The target was UPF0340 protein SAMN05421791_1048, from Bacillota.

Target sequence: MDIEFEIDALMEEVEDLFHDKVTQDDIFVLGCSTSEIAGGRIGKASRPEFGMLLVKALVEKTKKLNLFLAVQGCEHINRSLVIERKAAIKYDLEIVSVIPALHAGGGAAVAAYQLFEDPVMVEFVSASAGIDIGETHIGMHIKHVQIPVRFEKNQLGFARVNGLSSRPKLIGGERAQYSH

Starting minibinder: NFEKFSENAFLPLYMIILQIKELAEMIEETGDDEEKEELIEELEDALERLEETIEEIREQYKEYRKSKRRQ

All structures and outcomes here were computed predictions, not measurements.

## Trial 1

The binder's first helix received four replacements: asparagine 8 to glutamate, tyrosine 14 to leucine, isoleucine 16 to histidine and glutamine 19 to methionine. These residues had respectively grazed the target's Lys56, touched Gln114, touched Glu49, and hydrogen-bonded to Ser46 beside Pro48. What the set did, basically, was sharply reduce predicted binding. No reliable complex emerged, leaving the cause unresolved, and the starting design remained the current lead.

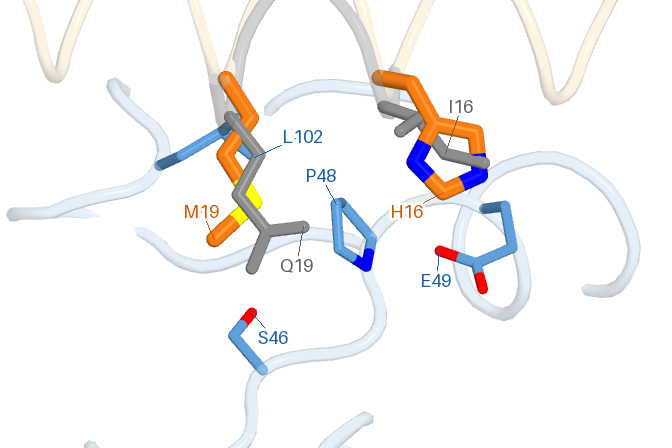
Glutamine 19 to methionine and isoleucine 16 to histidine near target Ser46, Pro48, Glu49 and Leu102, with old side chains gray, new ones orange and target residues blue. Only one of the repeated predictions is pictured each time, with dashes for its possible hydrogen bonds; the text goes by what most predictions agree on, which may be fewer bonds.

## Trial 2

Scored leucine 11 to glutamate, isoleucine 16 to glutamate and glutamate 22 to aspartate. The first two had touched target Met52 and Glu49, while Glu22 had hydrogen-bonded to the Leu102–His103 loop. Verdict: a large predicted loss. The binder could not be placed reliably; acids facing a methionine and another acid were plausible liabilities.

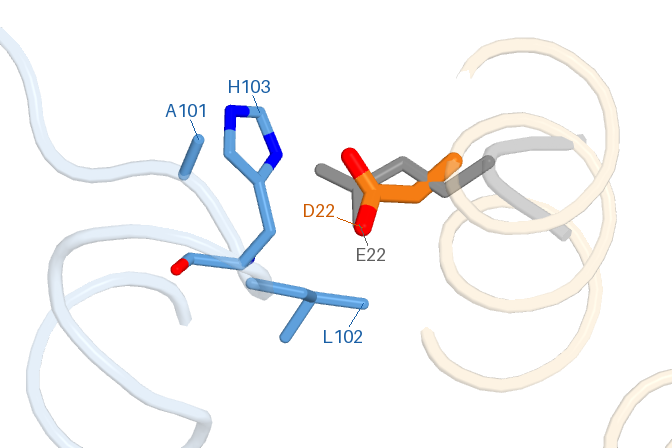
Glutamate 22 to aspartate near target Ala101, Leu102 and His103.

## Trial 3

Here leucine 11 to isoleucine, leucine 18 to aspartate and, on the second helix, glutamate 42 to histidine were examined. The leucines had met target Met52 and Leu102, and Glu42 had grazed Ala45. Predicted binding was greatly diminished, with no dependable placement. A charge against the greasy Leu102 may have contributed.

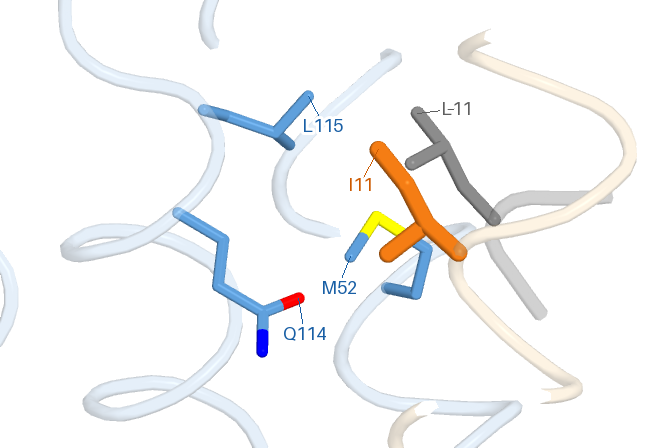
Leucine 11 to isoleucine near target Met52, Gln114 and Leu115.

## Trial 4

The replacements were leucine 11 to methionine, glutamate 22 to aspartate and arginine 49 to lysine. The old residues had respectively engaged target Met52, the Leu102–His103 loop, and Arg47 and Glu49, the last through a salt bridge. Predicted affinity trailed the current lead's by far. No trustworthy complex formed despite the conservative chemistry, suggesting that side-chain shape or reach mattered.

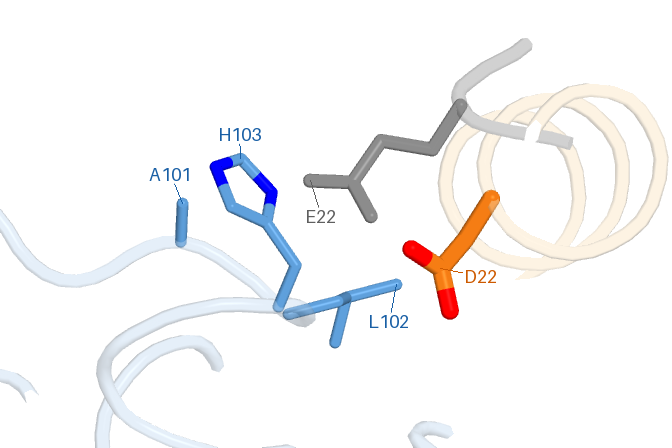
Glutamate 22 to aspartate beside target Ala101, Leu102 and His103.

## Trial 5

Under evaluation were glutamate 44 to lysine, glutamate 51 to alanine, glutamate 55 to alanine and arginine 65 to lysine, all second-helix positions without lasting target contact. The result was a tighter predicted binder and became the current lead. The new residues also stayed off the target, though binder Tyr14 gained a hydrogen bond to target Gln114. The contacts explained little; reduced negative charge or a steadier helix may have helped.

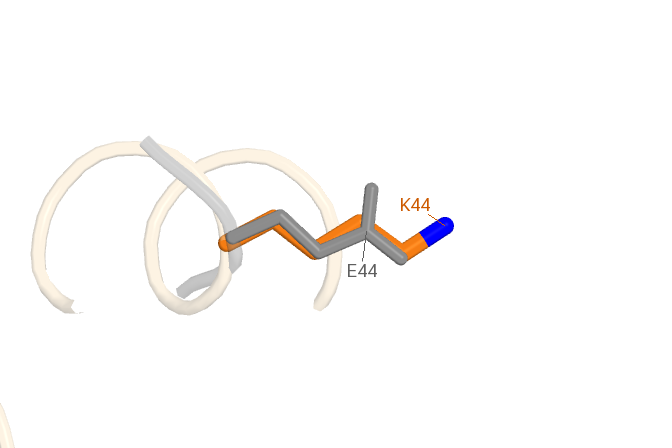
Glutamate 44 to lysine, with no target residue near enough to draw.

## Trial 6

Tyrosine 14 to phenylalanine came with arginine 58 to lysine and glutamate 63 to alanine. Only Tyr14 had engaged the target, at Gln114. Basically, these left predicted binding about as it was, and they were not kept. Phe14 still touched Gln114 without the hydrogen bond, so that bond appeared dispensable.

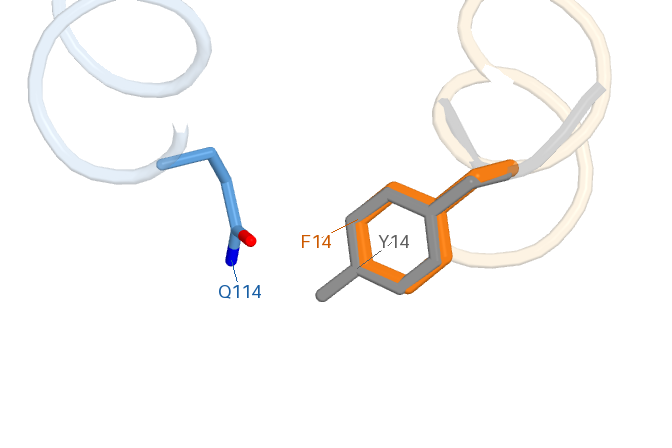
Tyrosine 14 to phenylalanine beside target Gln114.

## Trial 7

Scored proline 12 to isoleucine, glutamate 56 to arginine and tyrosine 64 to tryptophan. Pro12 had touched target Leu53, while the others had no stable contact. Verdict: a predicted gain, and all three entered the current lead. Ile12 reached target Glu49 as well as Leu53, binder Asn8 settled against Leu53, Arg56 grazed target Glu4, and Trp64 stayed clear. Exchanging a helix-straining proline for a larger hydrophobic residue plausibly helped, though it was not tested alone.

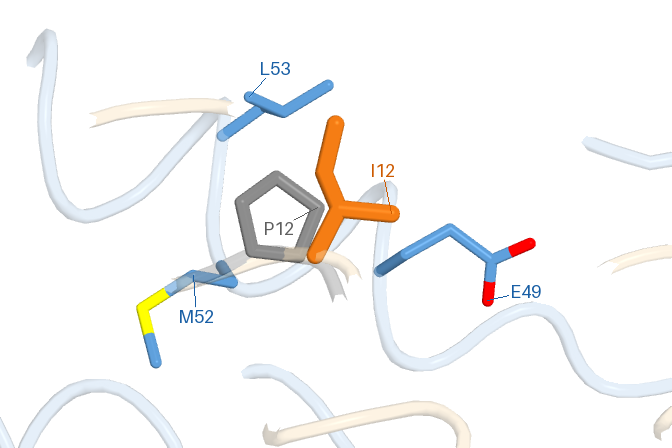
Proline 12 to isoleucine near target Glu49, Met52 and Leu53.

## Trial 8

Here leucine 11 to valine, methionine 15 to phenylalanine, isoleucine 16 to arginine and arginine 49 to aspartate were examined. Leu11 by now spanned target Met52, Lys56 and Leu115. Met15 lay among Pro48, Glu49, Met52, Gly107, Val110 and Ala111, and binder Ile16 and Arg49 both met Glu49. Predicted binding was greatly diminished. Val11 kept only Met52, Phe15 traded Gly107 for Leu102 and Gln114, and Asp49 lost the salt bridge. Arg16 made its own with Glu49, but approached the target's Arg47, probably at some repulsive cost.

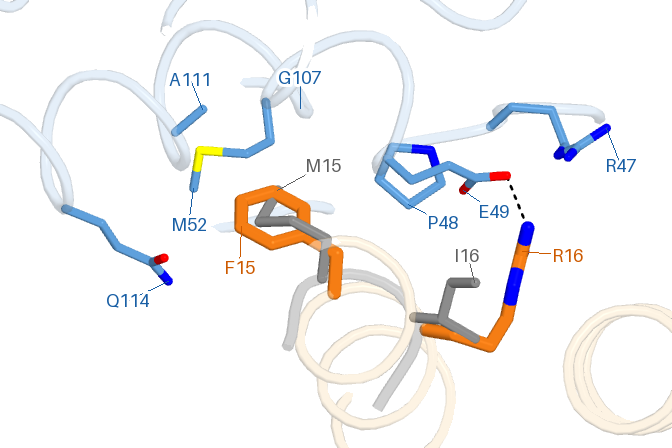
Methionine 15 to phenylalanine and isoleucine 16 to arginine among target Arg47, Pro48, Glu49, Met52, Gly107, Ala111 and Gln114.

## Trial 9

The replacements were glutamate 7 to arginine, leucine 11 to aspartate, glutamate 22 to proline and aspartate 45 to tyrosine. Glu7 had paired with target Lys56, Leu11 had covered the Met52 patch, Glu22 had held the His103 loop, and Asp45 had been free. Predicted affinity fell far short of the current lead's. Asp11 took over the Lys56 salt bridge, and Tyr45 reached target Ile42 and Arg47. However, binder Pro22 and Leu18 both lost hold of target Leu102, which probably outweighed those additions.

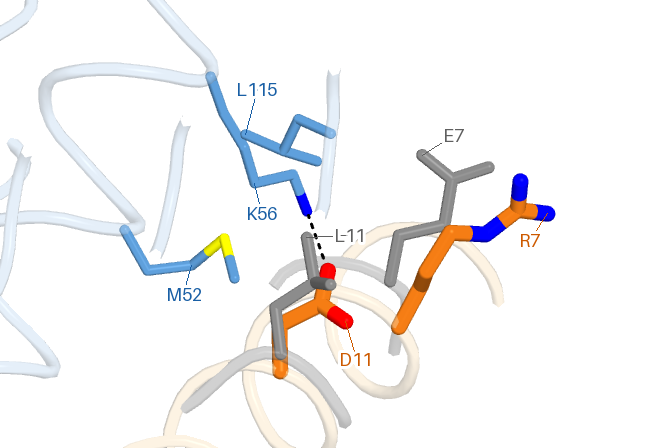
Leucine 11 to aspartate and glutamate 7 to arginine near target Met52, Lys56 and Leu115.

## Trial 10

Under evaluation were lysine 4 to histidine, tyrosine 14 to alanine, glutamate 22 to histidine and glutamate 42 to glutamine. Lys4 and Glu42 had grazed target Asp8 and Lys44, while Tyr14 and Glu22 had hydrogen-bonded to Gln114 and the His103 loop. The result was predicted to bind about as tightly as the current lead, which stayed. Ala14 lost contact, again suggesting that Tyr14 was optional. His22 rested against target Leu102 and His103, so covering that loop may have substituted for hydrogen bonding.

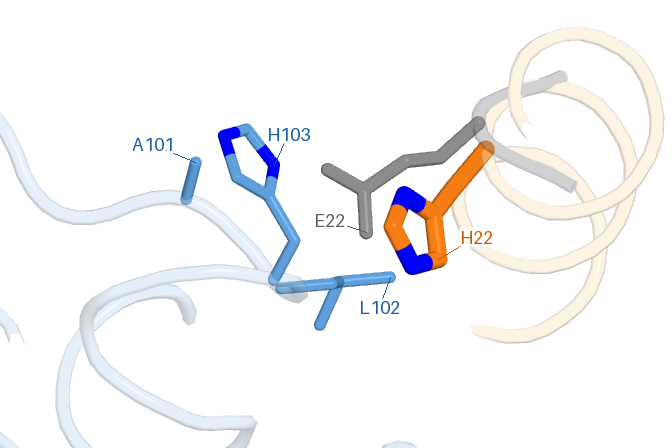
Glutamate 22 to histidine near target Ala101, Leu102 and His103.

## Trial 11

Isoleucine 12 to leucine and glutamine 19 to tyrosine came with glutamate 42 to tyrosine and arginine 49 to serine. The old residues had respectively met target Glu49 and Leu53; Ser46, Pro48 and Leu102; Lys44, faintly; and Arg47 and Glu49. In essence, the set sharply reduced predicted binding. Leu12 kept its partners and Tyr42 reached target Gly43 and Ala45. But Tyr19 lost the Ser46 hydrogen bonds and Ser49 the salt bridge, both likely costs.

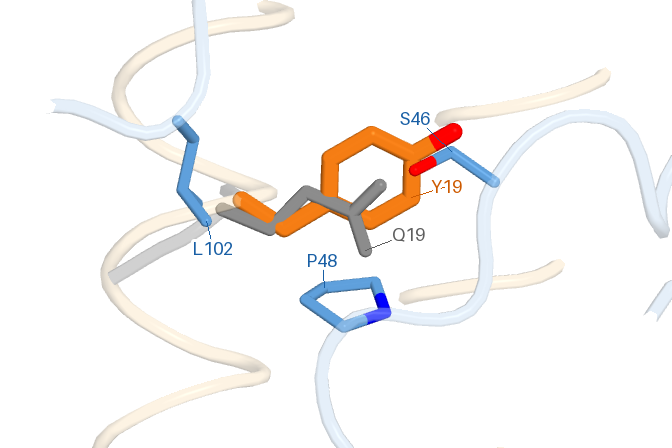
Glutamine 19 to tyrosine near target Ser46, Pro48 and Leu102.

## Trial 12

Scored leucine 11 to lysine, methionine 15 to glutamate, isoleucine 16 to phenylalanine and glutamine 19 to methionine. Together the old residues had covered the target's Ser46–Lys56 stretch and the neighbouring Val110, Ala111 and Leu115. Verdict: a large predicted loss. No credible complex was found, perhaps because two charges now faced the largely nonpolar centre.

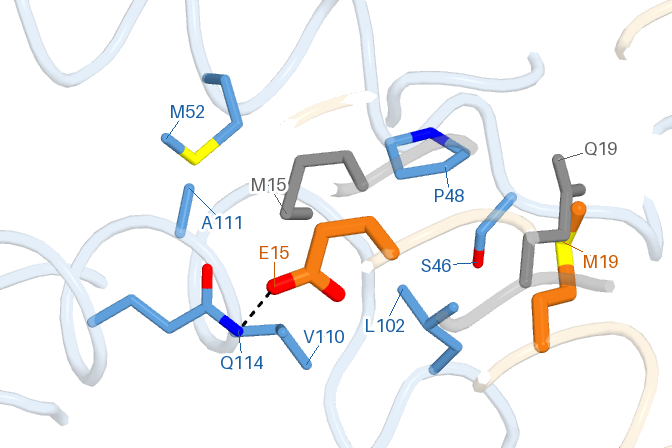
Methionine 15 to glutamate and glutamine 19 to methionine among target Ser46, Pro48, Met52, Leu102, Val110, Ala111 and Gln114.

## Trial 13

Here isoleucine 16 to tyrosine, glutamate 41 to alanine and glutamate 42 to proline were examined. Ile16 had touched target Glu49, Glu41 had been free, and Glu42 had grazed Lys44. Predicted binding was diminished. Tyr16 hydrogen-bonded to Glu49, and binder Ala41, Pro42 and Asp45 engaged the target's Gly43–Ala45 loop, but Met15 lost target Ala111. The new peripheral contacts may have come at the expense of central fit.

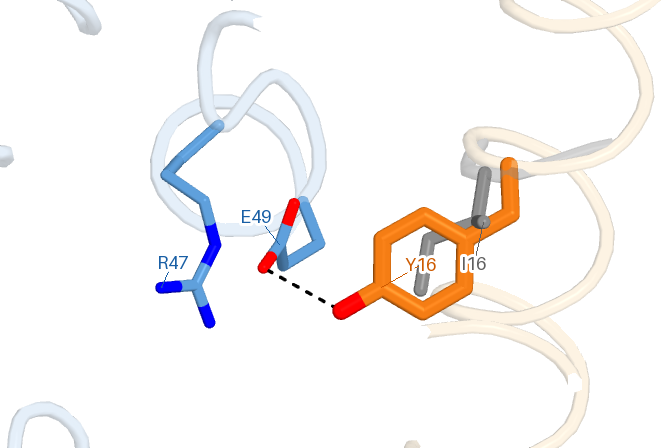
Isoleucine 16 to tyrosine near target Arg47 and Glu49.

## Trial 14

The replacements were isoleucine 16 to proline, leucine 18 to tyrosine and methionine 26 to leucine, at positions touching target Glu49, Leu102 and, faintly, His103. Predicted affinity lagged far behind the current lead's. Pro16 kept Glu49, Tyr18 added Val110 and Leu26 met His103, yet binder Asn8 and Ile12 lost contacts. A mid-helix proline may have distorted the binding face.

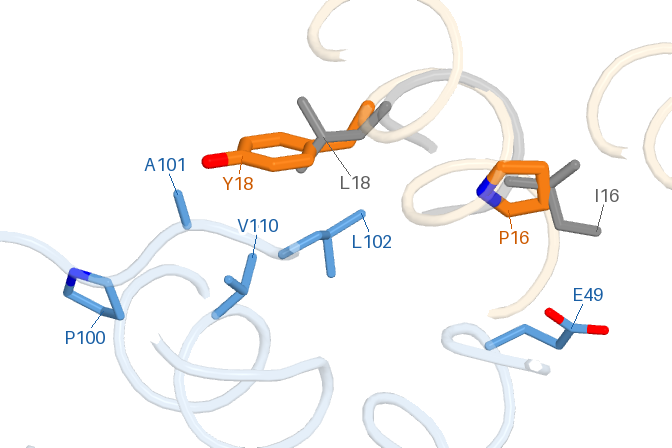
Leucine 18 to tyrosine and isoleucine 16 to proline near target Glu49, Pro100, Ala101, Leu102 and Val110.

## Trial 15

Under evaluation were isoleucine 12 to valine, methionine 15 to alanine, glutamine 19 to phenylalanine and glutamate 38 to glutamine. Ile12 had met target Glu49 and Leu53, Met15 had filled the central hollow, Gln19 had bonded to Ser46, and Glu38 had been free. The result was a looser predicted binder. Val12 kept its partners, but Ala15 fell short of target Gly107, Val110 and Ala111, and Phe19 could not hydrogen-bond. Either deficit could have contributed.

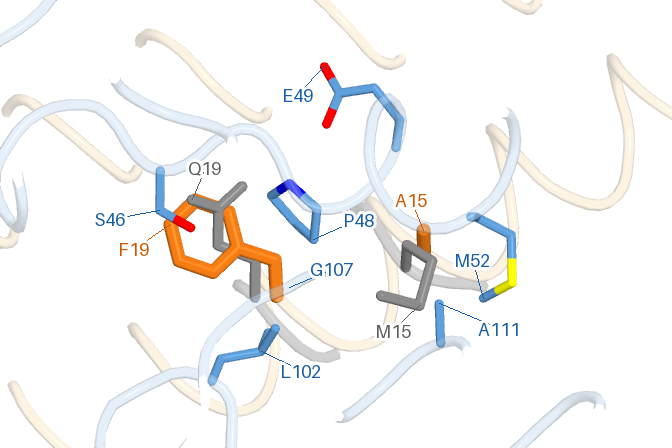
Methionine 15 to alanine and glutamine 19 to phenylalanine among target Ser46, Pro48, Glu49, Met52, Leu102, Gly107 and Ala111.

## Trial 16

Leucine 18 to asparagine came with glutamine 19 to tyrosine and arginine 49 to tyrosine, at positions engaging target Leu102, Ser46 and Glu49 respectively. What they did was greatly reduce predicted binding. Tyr49 hydrogen-bonded to target Glu49, but Asn18 only brushed Leu102 and Tyr19 left Ser46. Binder Met15 also lost target Gly107, Val110 and Ala111, suggesting that the helix had shifted.

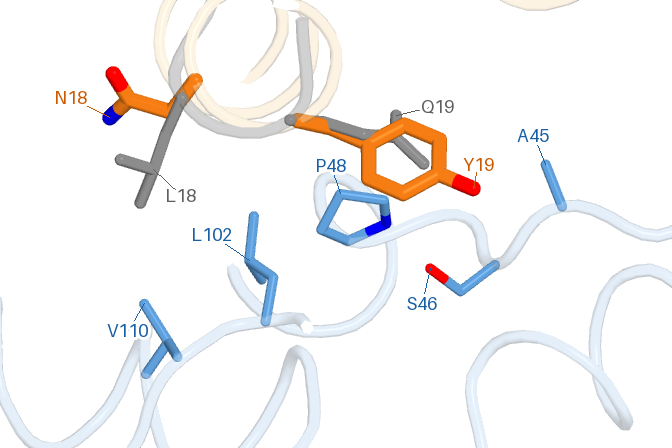
Glutamine 19 to tyrosine and leucine 18 to asparagine near target Ala45, Ser46, Pro48, Leu102 and Val110.

## Trial 17

Scored leucine 11 to tryptophan, isoleucine 16 to arginine and glutamine 19 to histidine, which faced the target's Met52 patch, Glu49 and Ser46. Verdict: a large predicted loss. Trp11 kept leucine's partners, but His19 lost Ser46. Arg16 paired with target Glu49, close to the like-charged Arg47, while binder Arg49 lost its salt bridge. The two binder arginines may have competed for one acid.

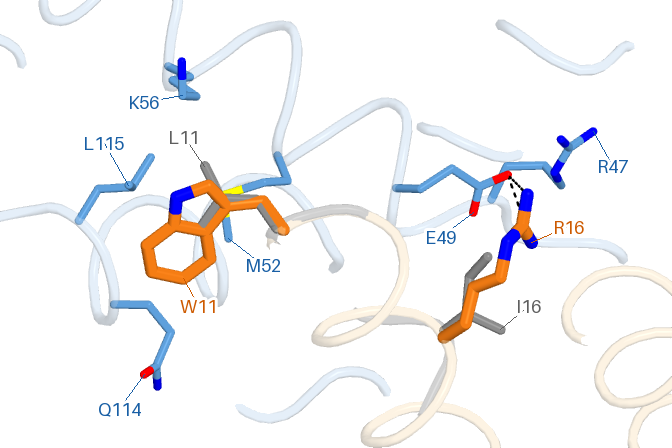
Leucine 11 to tryptophan and isoleucine 16 to arginine near target Arg47, Glu49, Met52, Lys56, Gln114 and Leu115.

## Trial 18

Here leucine 11 to valine, methionine 26 to histidine and aspartate 45 to serine were examined. Leu11 had spanned target Met52, Lys56 and Leu115, Met26 had grazed His103, and Asp45 had been free. Predicted binding was diminished. His26 and Ser45 made no lasting contact and Val11 kept only Met52, making valine's shorter reach the likeliest cause.

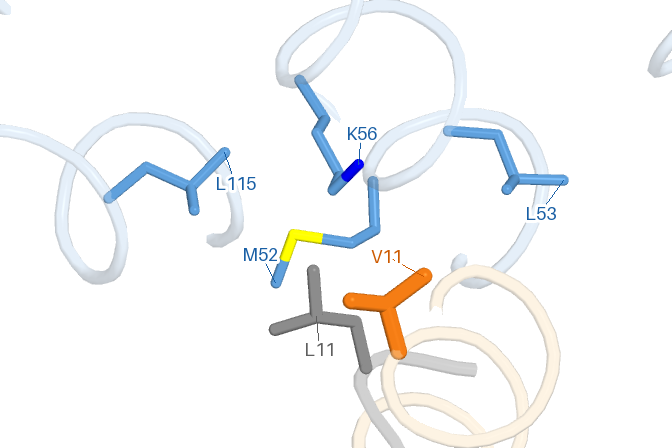
Leucine 11 to valine near target Met52, Leu53, Lys56 and Leu115.

## Final design

The best design was the lead from trial 7, carrying the replacements of trials 5 and 7. It was predicted to bind far better than the start, with a confidently modelled interface.

Final sequence: NFEKFSENAFLILYMIILQIKELAEMIEETGDDEEKEELIEELKDALERLAETIARIREQYKEWKKSKRRQ

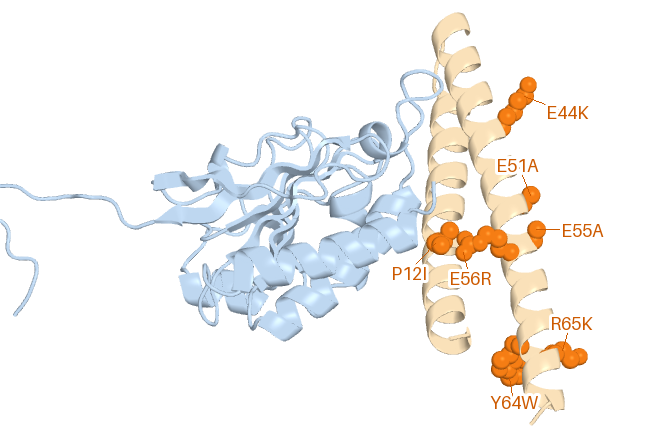
The final complex, with the target pale blue, the binder pale orange and side chains differing from the start as orange spheres.

## What the target wanted

The predictions favored a hydrophobic stripe along the binder's first helix: leucine at 11 across target Met52, Lys56 and Leu115, isoleucine at 12 against Glu49 and Leu53, and methionine at 15 reaching Gly107, Val110 and Ala111. Isoleucine at 16 and leucine at 18 flanked it, against target Glu49 and Leu102.

Around that stripe, they favored binder Gln19 hydrogen-bonding to target Ser46, Arg49 pairing with target Glu49, and Glu7 and Asn8 meeting target Lys56. Position 22 appeared to need enough reach to cover the Leu102–His103 loop, as glutamate or histidine did. Position 14 tolerated phenylalanine or alanine.

Designs fared worse with charges in the stripe, shorter side chains at 11 or 15, aspartate at 22, proline at 16, 22 or 42, or any tested replacement of Gln19 or Arg49. Extra peripheral contacts did not rescue them. Because replacements always came in groups, each of these preferences remained an inference.